Mutations in a nanobody directed at a Frankiaceae helix-turn-helix regulator

The target was a helix-turn-helix transcriptional regulator from Frankiaceae, possibly a single domain of the protein.

Target sequence: MTGVTGRLLSLGDVAALLVETSPTGTISRQTADAITRRKGFPDPVTRTAAGRLWDEEQVRAWIAEHRRPPEAPPDTGPLR

Starting nanobody (VHH): QVQLQESGGGLVQPGGSLRLSCAASGSVSSILRSGWYRQAPGKQRELVAAIGKYGLTWYADSVKGRFTISRDNAKNTVYLQMNSLKPEDTAVYYCTAFVKVDPKYYWGQGTQVTVSS

Here is the predicted structure of the unmutated complex.
């Protein structure tokens, strides 16, 4: 399959990327697992004894399309 | 506790380029994501670009293809390369850093970007 562009991600790696879009700066492994099972999330490209693996570029593209960085609260910052 | 210092703003002609820098100091290992906001007079501030600790980037539609956010981890500095500048990009640009847990945003002082003939 020619869709693999390099690094393969474990669920833990996917969770680390998803944390960057979290308002609290955290995400549970359970929440990350649920996100990976949503309709439209990239299918794993392979499976090992340690679990499912995803293509990094596909996961990053999905996150860019479906998640946005949280906005800073309106009562913060130098101007209002 | 994080301190942010912007630089690189200025006056430039339409179609020109500028590179903004945001040097971070203090507890920099705690930064989960960094970003650039801008605010023009009389307008609400808007998030222009963001980059996460693990390299995920995001751009506002109005700047996609023209602006690139990047980071030099050795210097704890985030950059915003701004190409093909338009008068509509005129604003004060603010660097931000979000520190995880009990969410807290840190802000720079702002740097003026003016795009005018």

The site comprised helical target residues around Glu20 and Arg60, the Ser22–Thr26 loop, and a proline-rich stretch from Arg68 to Arg80. The nanobody's CDR1 and CDR2 gathered around Glu20, CDR3 touched both loop regions, and the framework lay along the proline-rich stretch. All structures and outcomes described here came from computation, not measurement. Numbering is sequential along each chain and follows no antibody scheme. Mutations were made in the binder, each variant being built on and compared with the best design so far, called the reference.

(1) V99D + K100I left computed binding about the same, and the starting design remained the reference. In CDR3, position 99 made no steady contact as either valine or aspartate. Ile100 lay against target Gly25 as the lysine had, so that contact did not appear to need a positive charge.

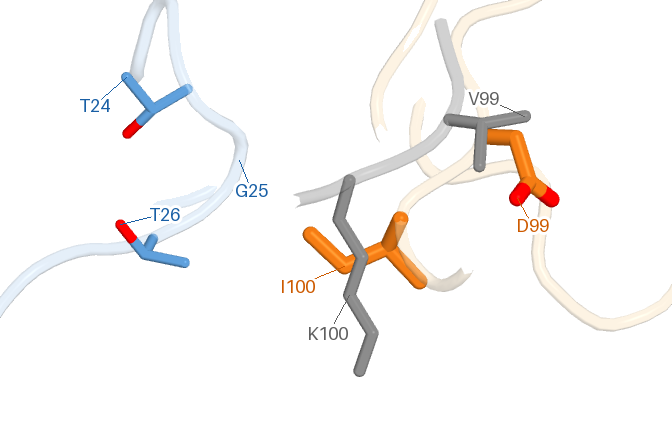
V99D + K100I near target Thr24, Gly25 and Thr26, with old side chains in gray, new ones in orange and target residues in blue. These views use one predicted model apiece and draw its polar contacts as dashes; the discussion ignores those that don't recur across predictions.

(2) K53V + Y105D was predicted to be tolerated, without a gain, and was set aside. CDR2 position 53 only grazed target Glu20 with either side chain. In CDR3, Tyr105 had rested on target Ala72 and Pro73, whereas the shorter aspartate kept only Ala72.

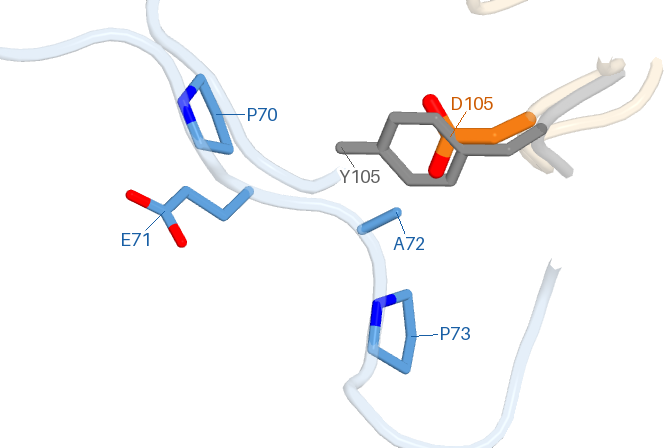
Y105D beside target Pro70, Glu71, Ala72 and Pro73.

(3) Y54F ranked level with the reference and was not kept. Without its hydroxyl, this CDR2 residue lost contact with target Ala16 but still lay against Glu20 and kept its backbone hydrogen bonds to Glu20 and Arg60. Binder Gln39 also came to touch target Arg80. The hydroxyl seemed dispensable.

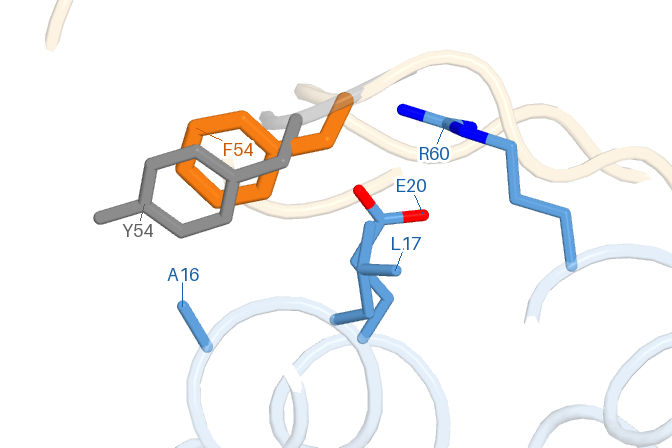
Y54F with target Ala16, Leu17, Glu20 and Arg60.

(4) With L56A, computed binding was essentially unchanged, and the leucine was retained. Shortening this CDR2 side chain removed its packing against target Glu20 and Ile63 but preserved the backbone hydrogen bond to Glu20. Elsewhere, binder Lys64 came close to the similarly charged target Arg68.

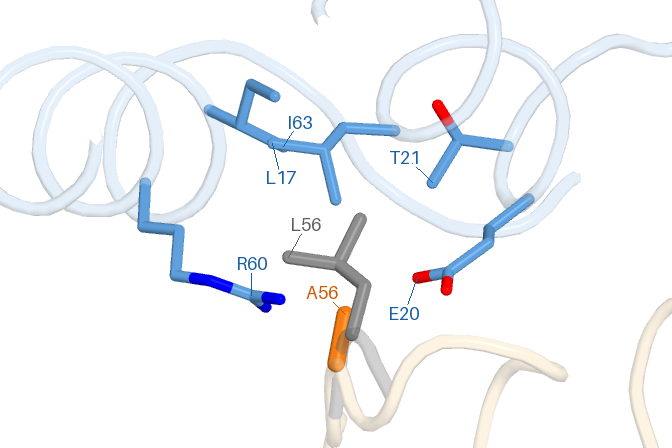
L56A among target Leu17, Glu20, Thr21, Arg60 and Ile63.

(5) Y54G ranked higher and became the reference. Glycine gave up the ring's contacts with target Ala16 and Glu20 while keeping the backbone hydrogen bonds to Glu20 and Arg60, and binder Phe98 gained contact with target Gly25. Removing the ring may have let CDR2 settle differently, although the contacts did not clearly explain the gain.

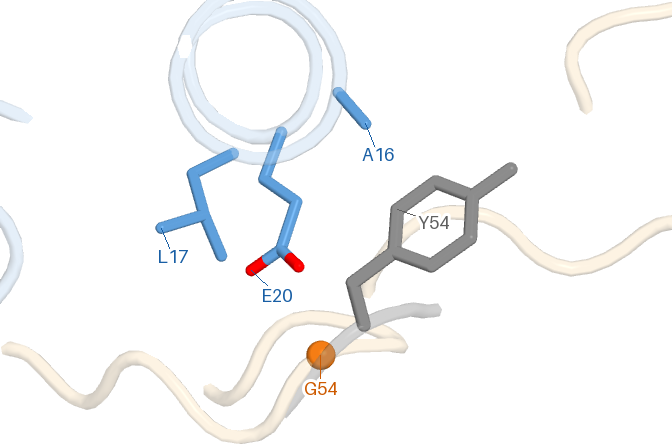
Y54G next to target Ala16, Leu17 and Glu20.

(6) Computed binding went up with K100Q, which was carried forward. In the reference, Lys100 only brushed target Thr24, Gly25 and Thr26. Glutamine sat against Gly25 and hydrogen-bonded to its backbone. A neutral amide is a good partner for an exposed peptide group, which plausibly explained a gain not seen in the earlier Ile100 variant.

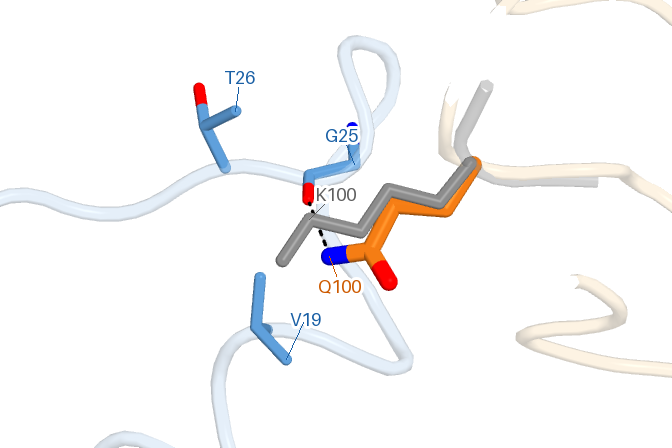
K100Q with target Val19, Gly25 and Thr26.

(7) G55R made no appreciable difference to the ranking and was not adopted. This CDR2 position stayed at the edge of the interface, scarcely reaching target Glu20 and Arg60. The added positive charge formed no salt bridge with the nearby glutamate.

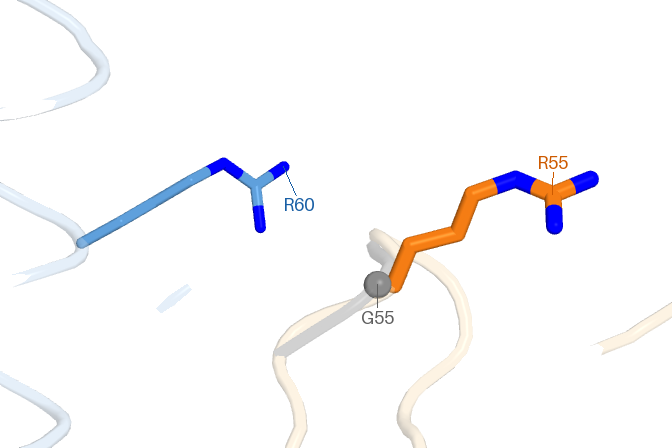
G55R near target Arg60.

(8) L56T + Q100L was predicted to be damaging and was discarded. The nanobody shifted on the target. Binder Leu56 had packed against Leu17, Glu20, Arg60 and Ile63, whereas Thr56 hydrogen-bonded to Glu65. Leu100, with no side-chain group to bond to target Gly25, lay against Glu57 instead. Binder Leu32 also left Val19, Glu20 and Gly25 for Ala61 and Ala64. The new contacts apparently failed to replace the old, but neither mutation could be blamed individually.

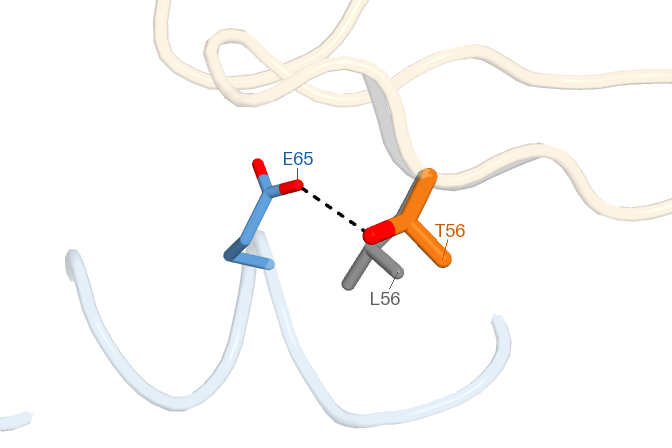
L56T with target Glu65, the old binder superimposed on the new pose.

(9) V28T + L56A ranked far lower, leaving the reference in place. CDR1 position 28 had no steady contact before or after. Ala56 only skimmed target Glu20, giving up the leucine's packing against it and against Leu17, Arg60 and Ile63. Since L56A had been tolerated beside Tyr54, the leucine may have mattered more once that ring was gone, though an indirect effect of V28T was not excluded.

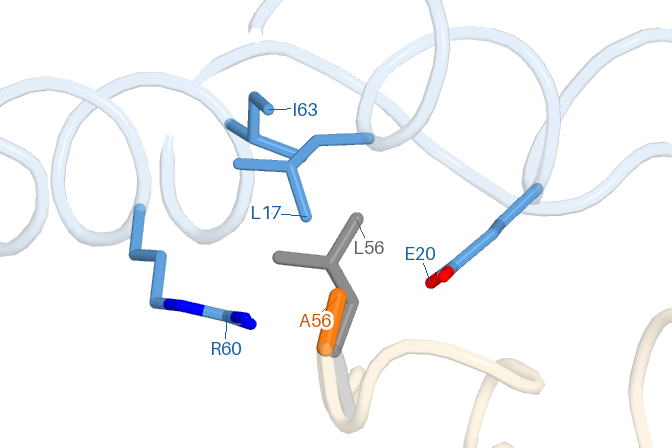
L56A facing target Leu17, Glu20, Arg60 and Ile63.

(10) Computed binding went down sharply with G54P, and it was dropped. Gly54 had made backbone hydrogen bonds to target Glu20 and Arg60, but the variant could not be placed reliably on the target. Proline lacks a backbone NH and restricts backbone angles, either of which could have disrupted this CDR2 turn.

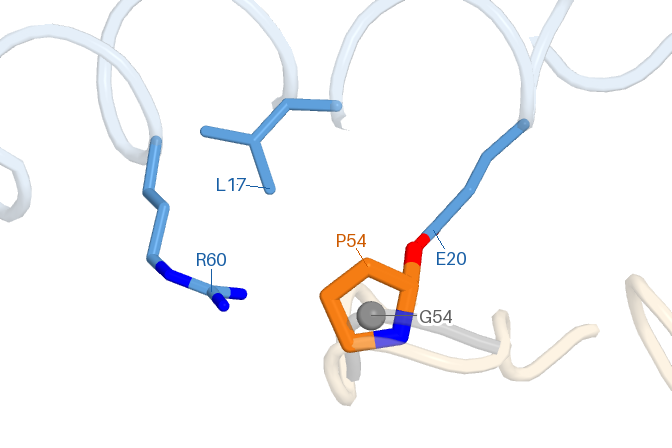
G54P with target Leu17, Glu20 and Arg60.

(11) R33Y + G54I was predicted to be severely damaging and was not kept. In CDR1, Arg33 had hydrogen-bonded to the backbone of target Glu20 and Ser22 and touched Pro70. Tyrosine lay against Glu20 and Pro70 without those bonds. Ile54 kept its backbone bonds and added packing on target Leu17 and Glu20, while binder Lys53 gained a backbone bond to Glu20 and Leu56 lost Leu17. Loss of the arginine's bonds was a likely cause, but was not tested alone.

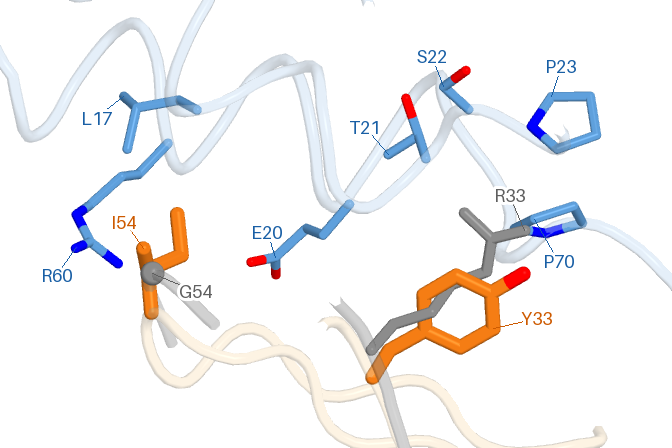
R33Y + G54I with target Leu17, Glu20–Pro23, Arg60 and Pro70.

(12) R33K + G54A also ranked far below the reference and was discarded. No dependable pose emerged, so the new contacts could not be assessed. Lysine keeps the charge but lacks the branched guanidinium with which Arg33 could bridge the target backbone at Glu20 and Ser22. That may have mattered, although Ala54 could have contributed.

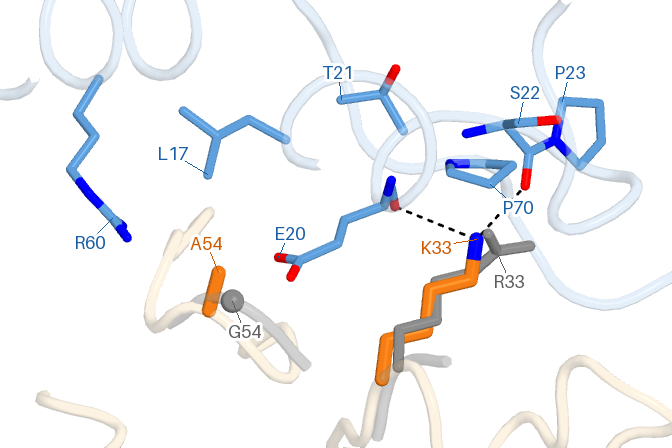
R33K + G54A with target Leu17, Glu20–Pro23, Arg60 and Pro70.

(13) V99S + P103K was predicted to be advantageous and became the reference. Position 99 again had no steady contact. In the same loop, Pro103 had only grazed target Thr24, whereas the long, flexible lysine hydrogen-bonded to its backbone. Framework Tyr37 also gained a hydrogen bond to target Glu71. These bonds may have helped, but the two mutations were not separated.

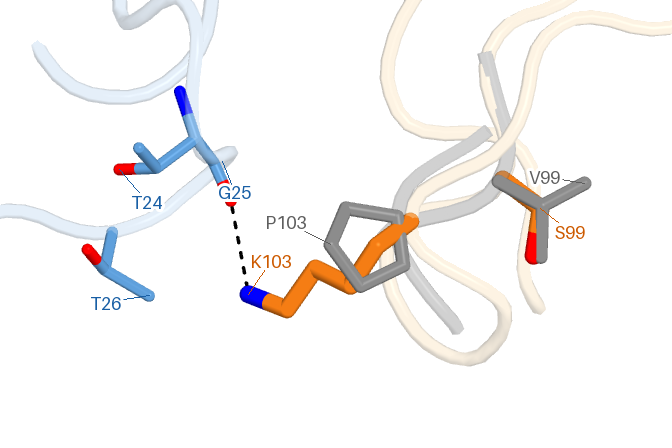
V99S + P103K near target Thr24, Gly25 and Thr26.

(14) G52M + G54R raised computed binding, and both mutations were carried forward. In CDR2, Gly52 had hardly reached target Glu20, while methionine packed against Glu20, Thr21 and Pro69. Arg54 kept the backbone bonds to Glu20 and Arg60, lay against Ala16, Leu17 and Glu20, hydrogen-bonded to the Ala16 backbone and formed a salt bridge with Glu20. Binder Leu56 lost contact with Leu17 and Glu20. Position 54 could thus hold a large side chain, and both added packing and charge pairing were plausible sources of the gain.

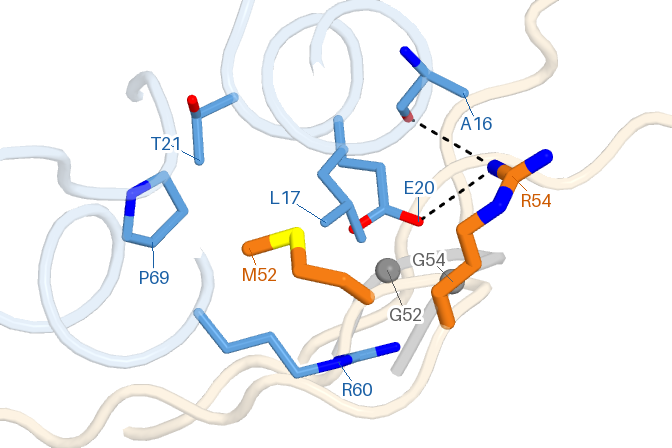
G52M + G54R with target Ala16, Leu17, Glu20, Thr21, Arg60 and Pro69.

(15) Y105R ranked lower, so the tyrosine stayed. Arginine kept contact with target Ala72 and bonded to the Pro70 backbone but lost Pro73. In the framework, Arg45 lost its hydrogen bond to the target's Ala72 backbone and Trp107 its contact with Thr76. Because the Asp105 variant had lost Pro73 without penalty, this wider loosening seemed the likelier explanation.

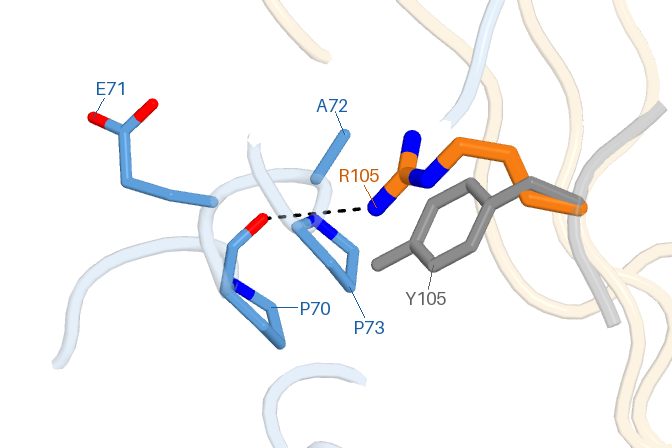
Y105R beside target Pro70, Glu71, Ala72 and Pro73.

(16) For L56H + F98Y, computed binding fell steeply, and the pair was not adopted. His56 touched target Ala64 in place of the leucine's Arg60 and Ile63, and binder Met52 lost Thr21. In CDR3, Tyr98 still rested on target Thr24 and added a hydrogen bond to its backbone, as binder Arg33 did to that of Pro23. Poorer CDR2 packing may have outweighed these bonds, though neither mutation was tested singly.

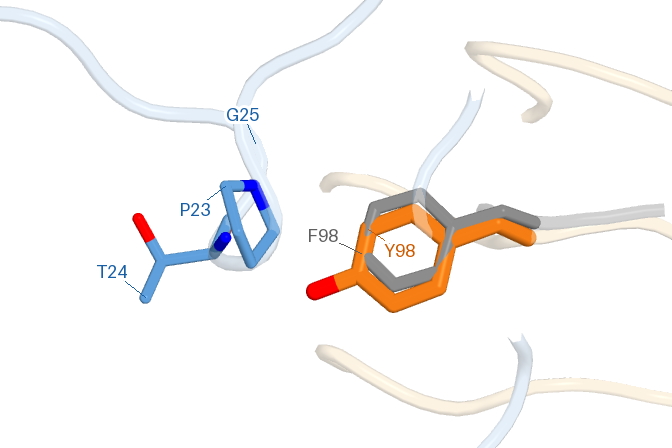
F98Y with target Pro23, Thr24 and Gly25.

The best design was variant 14, which differed from the start by G52M + Y54R + V99S + K100Q + P103K. It ranked far higher than the starting nanobody, and its interface was predicted with confidence, although the Lys103 bond to target Thr24 was no longer evident.

Final sequence: QVQLQESGGGLVQPGGSLRLSCAASGSVSSILRSGWYRQAPGKQRELVAAIMKRGLTWYADSVKGRFTISRDNAKNTVYLQMNSLKPEDTAVYYCTAFSQVDKKYYWGQGTQVTVSS

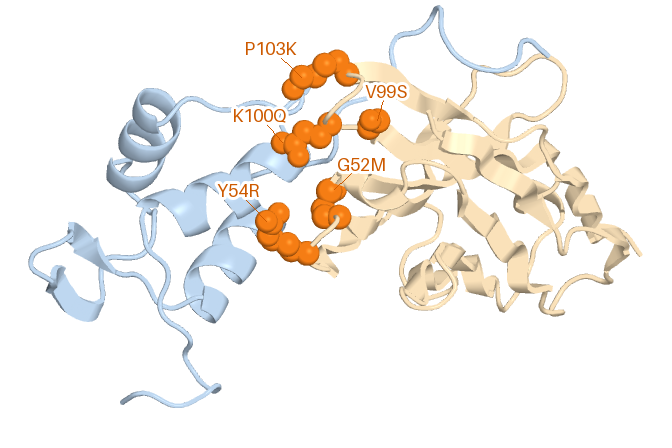
The final complex, with the target in pale blue, the binder in pale orange and side chains that differ from the start as orange spheres.

Overall, the predictions favored a binder that surrounded target Glu20 and hydrogen-bonded to exposed target backbone. This meant arginine at binder position 33, a neutral amide at 100 facing Gly25, and a backbone at 54 able to bond to Glu20 and Arg60. Glycine outranked tyrosine at 54, and arginine paired with a flexible, nonpolar methionine at 52 ranked higher still. Leu56 supplied nonpolar contact with Ile63, while Tyr37, Arg45, Trp58, Tyr94, Tyr105 and Trp107 held the proline-rich stretch through aromatic packing and hydrogen bonds. The predictions argued against proline at 54 and arginine at 105 and, less directly because those mutations came in pairs, against replacing Arg33, or replacing Leu56 once Tyr54 was gone. New hydrogen bonds did not raise the ranking when established contacts were lost along with them.